Reshaping a minibinder against a beta flower protein

The binder covered a short stretch of strand and its neighboring loops on a 4-fold beta flower domain-containing protein from Nitrobacteraceae, a surface where charged and hydrophobic side chains lay close together. All structures and outcomes here were predicted by computer, and nothing was measured.

Target sequence: MEIVRTWGGKYFGWIEEGGLFSRDGRHVGEFRKENVFSENGHYLGELREGRLITNEIKRETHSSVGFWPNHQEGAGPTPIPGDEAARDLPEGYIDFAV

Starting binder, 82 residues: SEEEEEEELEEDYERLRARLKRIARARRERGLSPEEEREYEKFREVLEFVREERGDPEDRRYVRRLLRRVEINMRKFAKAIQ

Modelled complex:
């Protein structure tokens, strides 16, 4: 289990065996390298310098196949990790909002 | 080894492809509900993706995870449509 935050520094959830899980345990995506794709194969964003962020161009140009979610409700770190400072958005990117 | 991993991946892919053909036969003979049709299409799409990408070392972990999940869900699906 590796915890992960958004580019804006908010605790999002965790990464486990290539899956991205939200703080409430929803299996929201699967990583293919740095990119994370939804259950239906839609690009959601990517890891950059240890945080989740979304590239606006990749939203229109990147896709993968879907997957079968394995939700982990009630799972997650205790205590809940805190937030950290936001980072300045690179050009062409928006914060991760899944 | 890397060679052994590639052989295992290819064997797993071919086994699941053969299972998909058996499911396709059952589909022709008995038909599938709309929900079953969506699941069948998902198996087809994922296995086609694996066929195209299984040779790329950068995708190996991703492809292996996909195959594991196809296998689990195909087994459940085959049992459900018996």
């Amino acid at each position: 289990m590796e915890i992960v935050r958004t580019w804006g520094g908010k605790y999002f959830g965790w990464i486990e065996e290539g899956g991205l899980f939200s703080r409430d345990g929803r299996h929201v995506g699967e990583f293919r390298k740095e990119n994370v794709f939804s259950e239906n194969g839609h690009y959601l964003g990517e890891l950059r310098e240890g945080r989740l962020i979304t590239n606006e161009i990749k939203r229109e140009t990147h896709s993968s196949v879907g997957f079968w979610p394995n939700h982990q409700e009630g799972a997650g770190p205790t205590p809940i990790p805190g937030d950290e400072a936001a980072r300045d958005l690179p050009e062409g990117y928006i914060d991760f909002a899944v | 080894s890397e060679e052994e991993e590639e052989e295992e991946l290819e064997e797993d892919y071919e086994r699941l492809r053969a299972r998909l053909k058996r499911i396709a036969r059952a589909r022709r003979e008995r038909g599938l509900s709309p929900e079953e049709e969506r699941e069948y299409e998902k198996f087809r799409e994922v296995l086609e993706f694996v066929r195209e990408e299984r040779g790329d070392p950068e995708d190996r972990r991703y492809v292996r995870r996909l195959l594991r999940r196809v296998e689990i869900n195909m087994r459940k699906f085959a049992k459900a449509i018996q």

The binder's second and third helices faced Glu30, Phe31 and Arg32 on the target's strand and Val65, Phe67 and Trp68 in one of its loops. Each round made substitutions in the template, the best binder so far, which was replaced only when a variant ranked higher.

Round 1 changed glutamate 39 to tyrosine and arginine 69 to aspartate, and the design ranked far lower. The binder's Glu39 had hydrogen bonded to target Trp68, and its Arg69 had formed a salt bridge with target Glu30. The variant could not be placed reliably. Repulsion between aspartate and Glu30 was a plausible cause, though neither substitution was tested alone.

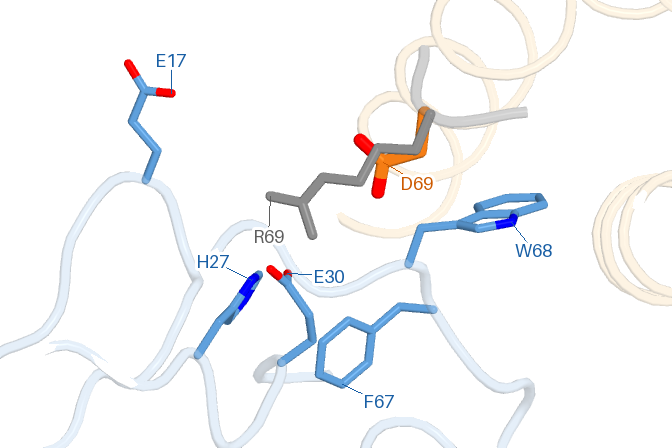
Arginine 69 (gray) to aspartate (orange), with target residues in blue, including Glu30 and Trp68. Here and below, any dashes link polar atoms that lie close in one sampled model; only those that persist from model to model count as bonds in the text.

In round 2, arginine 65 to leucine ranked far lower. From the third helix, arginine had paired with target Glu30 and hydrogen bonded to the backbone of target Glu17 and Phe31. Leucine merely rested against Glu17 and Gly18, suggesting that hydrophobic contact could not replace those polar bonds.

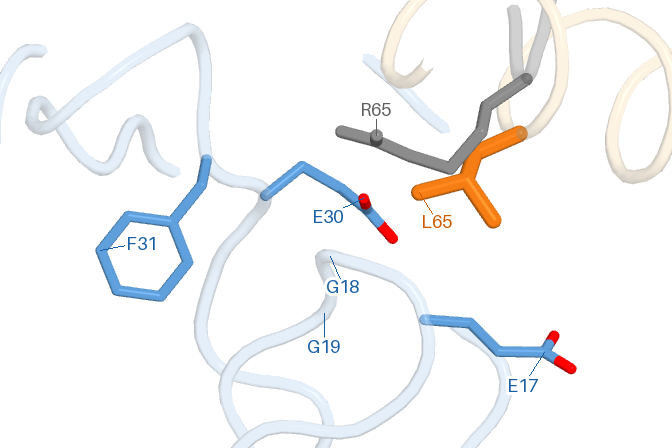
Arginine 65 to leucine, near target Glu17, Glu30 and Phe31.

Round 3 combined glutamate 53 to histidine with asparagine 73 to alanine, ranked higher and became the template. Position 53 gave up a salt bridge and now only grazed target Arg32, while alanine lay against target Trp68 as asparagine had. These contacts did not explain the gain.

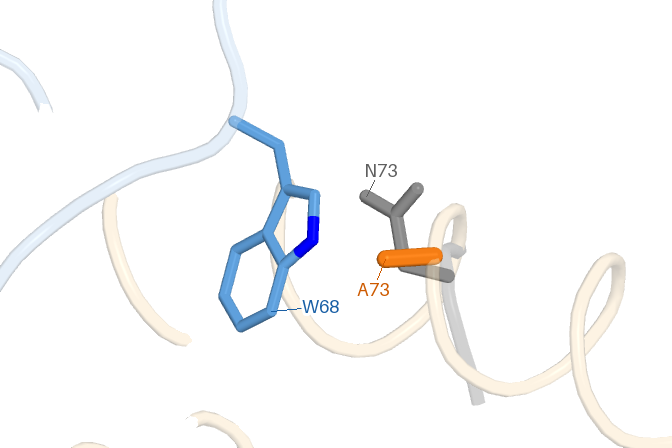
Asparagine 73 to alanine, beside target Trp68.

Valine 63 to isoleucine, in round 4, left the ranking about level and was not kept. Neither side chain at this third-helix position made lasting contact with the target.

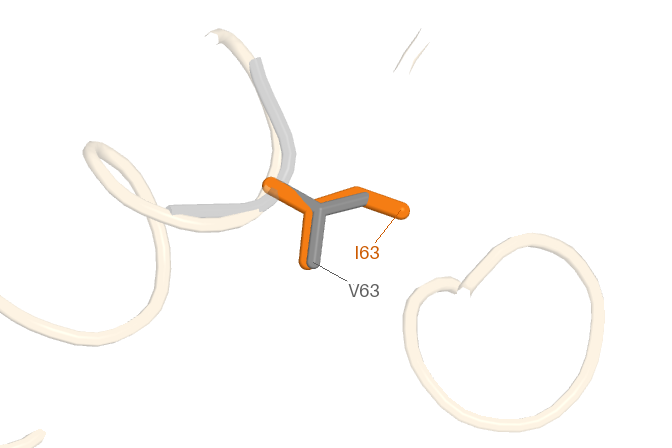
Valine 63 to isoleucine, with no target residue close enough to show.

Round 5 changed arginine 22 to glutamate and phenylalanine 43 to methionine, with little effect on rank, so the template stayed. Position 22, on the first helix, lay outside the interface. Methionine preserved the contact with target Trp68, so an aromatic ring seemed dispensable at position 43.

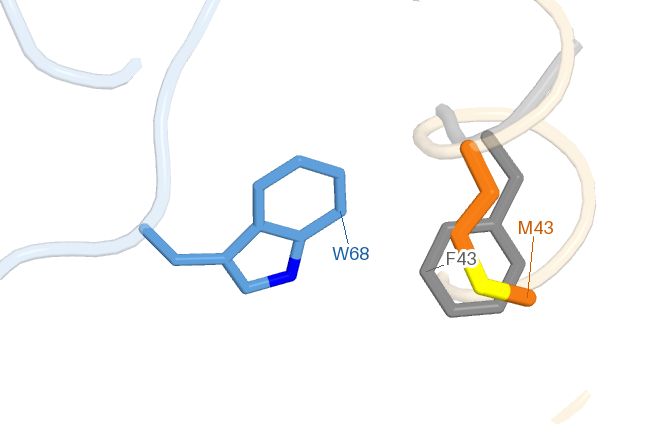
Phenylalanine 43 to methionine, beside target Trp68.

With phenylalanine 49 to histidine and arginine 65 to tyrosine, round 6 ranked lower. Histidine still touched target Val65 but lost Arg32. Tyrosine lay against target Glu30 and Phe67 and bonded to the backbone of Trp68, but could not form arginine's salt bridge. That loss echoed round 2, although either substitution could have been responsible.

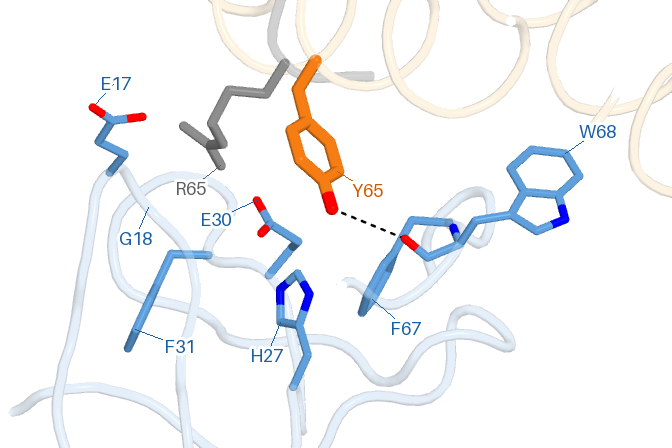
Arginine 65 to tyrosine, near target Glu30, Phe67 and Trp68.

Round 7, arginine 54 to valine, ranked about even with the template and was set aside. This binder loop position had no stable target contact before or after.

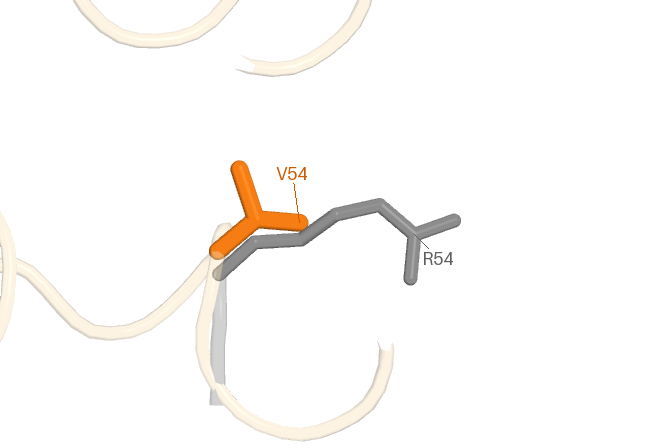
Arginine 54 to valine, with no target residue near enough to draw.

Glutamate 45 to glutamine and leucine 66 to phenylalanine came together in round 8, which ranked much lower. Position 45 only brushed target Val65 in either form. Leucine had touched Val65, whereas phenylalanine also reached target Glu30 and Phe67. The added contact brought no net benefit, perhaps because the ring crowded the charged Glu30.

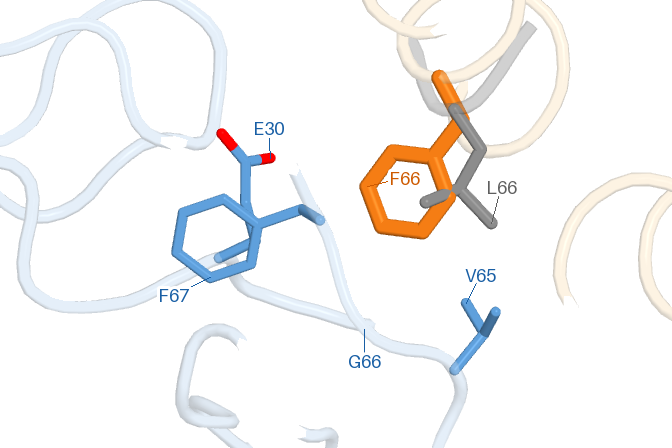
Leucine 66 to phenylalanine, among target Glu30, Val65 and Phe67.

Round 9 changed valine 70 to methionine and isoleucine 72 to arginine. The pair ranked higher and was carried forward. Methionine, like valine, leaned on target Trp68, and arginine just reached target Asn70, where isoleucine had made no lasting contact. A flexible methionine may have fitted the tryptophan better, or arginine may have suited an exposed site.

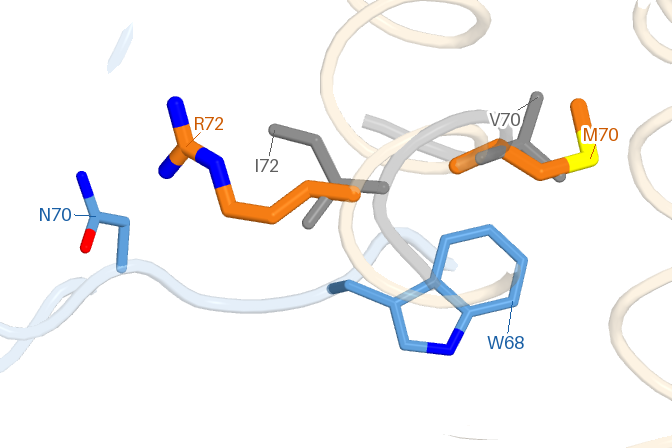
Valine 70 to methionine and isoleucine 72 to arginine, near target Trp68 and Asn70.

In round 10, glutamate 58 to tyrosine with alanine 73 to methionine ranked far below the template. Tyrosine stayed against target Lys33 but forfeited glutamate's salt bridge to it, while methionine put more bulk beside target Trp68. Either the lost charge pair or crowding could have accounted for the drop.

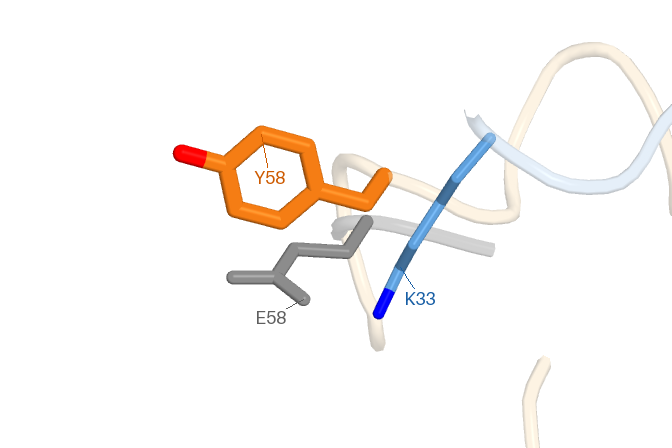
Glutamate 58 to tyrosine, beside target Lys33.

Round 11 took lysine 42 to arginine and phenylalanine 43 to tryptophan, and the rank fell sharply. Arginine kept lysine's hydrogen bond to the backbone of target Phe67, but lost the packing against that residue and a backbone bond to target Glu39. Tryptophan still met target Trp68. The two larger side chains may have fitted poorly between the second helix and this loop.

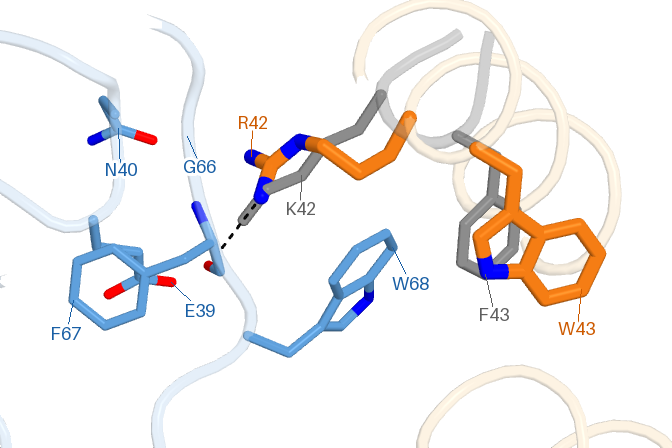
Lysine 42 to arginine and phenylalanine 43 to tryptophan, near target Glu39, Phe67 and Trp68.

Glutamate 5 to isoleucine made no real difference to the ranking in round 12 and was not retained. Neither residue engaged the target from this spot on the first helix.

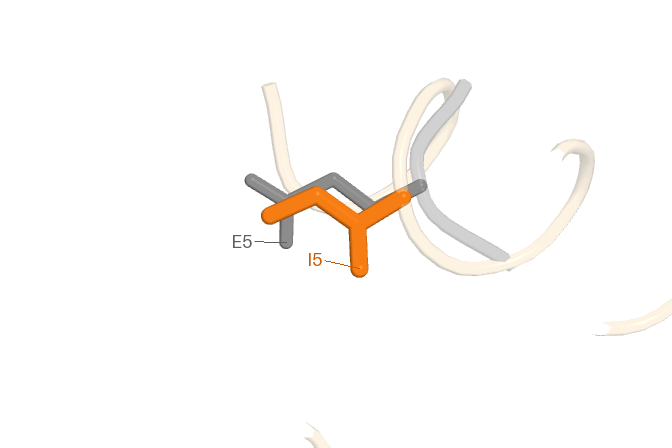
Glutamate 5 to isoleucine, with no target residue in drawing range.

Round 13 paired lysine 42 to glutamate with alanine 73 to tyrosine and ranked far lower. No dependable arrangement of the complex emerged. Glutamate could not donate the hydrogen bonds that lysine had made to the target backbone, and tyrosine may have been too large for alanine's place beside target Trp68.

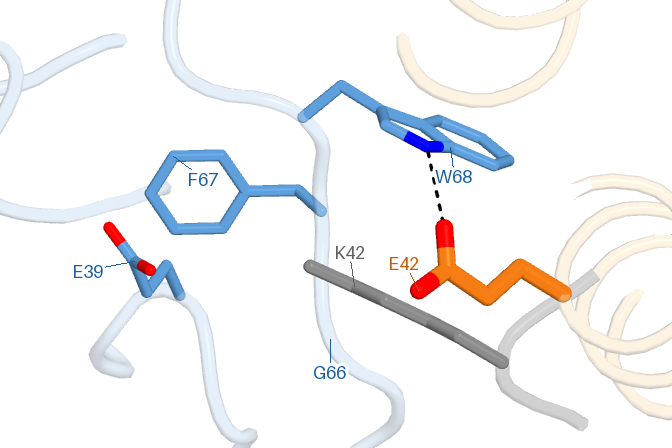
Lysine 42 to glutamate, near target Glu39, Gly66 and Phe67.

In round 14, arginine 69 to glutamine ranked higher and entered the template. Arginine had touched target His27 and formed a salt bridge with Glu30. Glutamine held Glu30 through a hydrogen bond, settled against target Phe67 and Trp68, and bonded to the Trp68 backbone. Its shorter, neutral side chain apparently gained more by linking strand and loop than it lost in charge attraction.

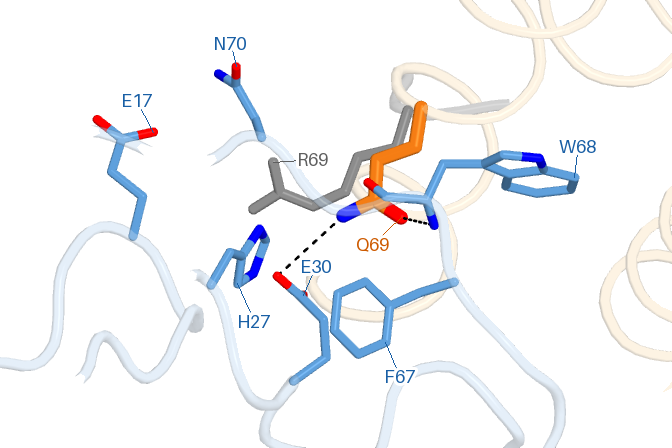
Arginine 69 to glutamine, among target His27, Glu30, Phe67 and Trp68.

Phenylalanine 49 to asparagine sent the design far lower in round 15. The ring had spanned target Arg32 and Val65. Asparagine kept Val65 and bonded to the backbone of target Ser64 and Gly66, but the binder shifted, and its Glu39 and Lys42 lost their hydrogen bonds to target Trp68 and Phe67. The ring had probably helped to seat the second helix.

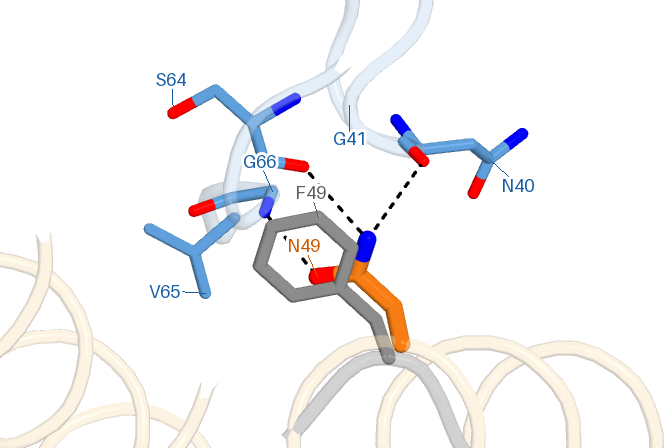
Phenylalanine 49 to asparagine, with the old binder overlaid on the new pose, near target Ser64, Val65 and Gly66.

Round 16 changed tyrosine 62 to glutamate and methionine 70 to leucine, and ranked much lower. Tyrosine had lain over target Phe31 and Arg32 and hydrogen bonded to Ser64. Glutamate kept only Arg32, forming a salt bridge as the binder's Asp59 and Phe49 lost hold of that residue. Leucine still touched target Trp68. The new charge pair may simply have displaced better contacts, though leucine could also have contributed.

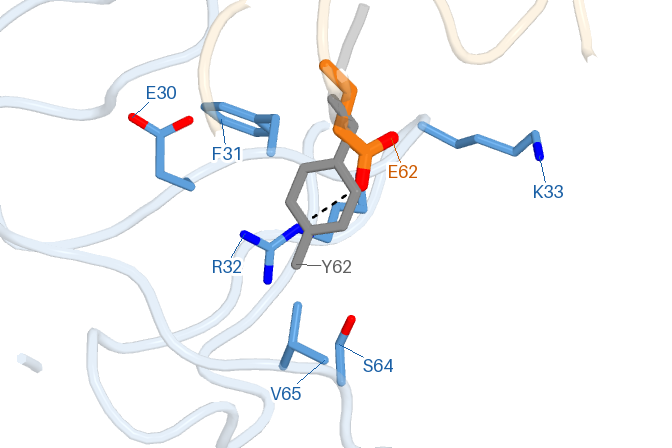
Tyrosine 62 to glutamate, near target Phe31, Arg32 and Ser64.

The best design was the template from round 14, which ranked far higher than the start and had a confidently predicted interface. It carried glutamate 53 to histidine, arginine 69 to glutamine, valine 70 to methionine, isoleucine 72 to arginine and asparagine 73 to alanine.

Final binder: SEEEEEEELEEDYERLRARLKRIARARRERGLSPEEEREYEKFREVLEFVREHRGDPEDRRYVRRLLRQMERAMRKFAKAIQ

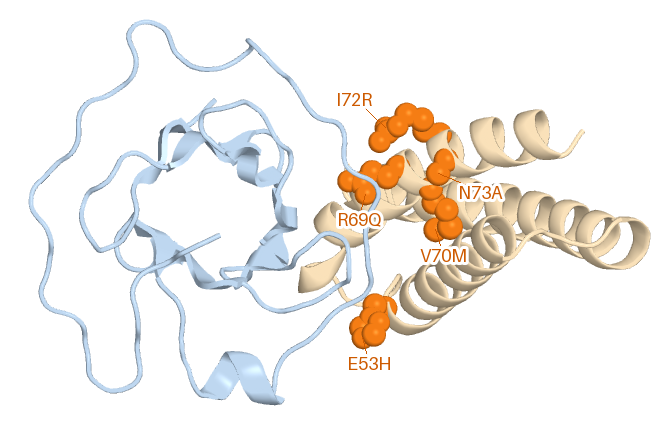
The final complex, with the target pale blue, the binder pale orange and side chains that differ from the start as orange spheres.

Overall, the predictions favored a binder that surrounded target Trp68 with nonpolar side chains: phenylalanine or methionine at 43, valine at 46, methionine at 70 and a small alanine at 73. They favored the binder's aromatic Phe49 and Tyr62 against target Arg32, and complementary charges from its Glu58, Asp59 and Arg65 to target Lys33, Arg32 and Glu30, respectively. Hydrogen bonds to the target backbone came from the binder's Lys42, Arg65 and Gln69.

Single substitutions gave the clearest support to Phe49, Arg65 and Gln69. Paired substitutions argued more tentatively against acids at binder positions 42, 62 and 69, and against extra bulk at 43, 66 and 73. Changes away from the interface, at 5, 54 and 63, offered no predicted benefit.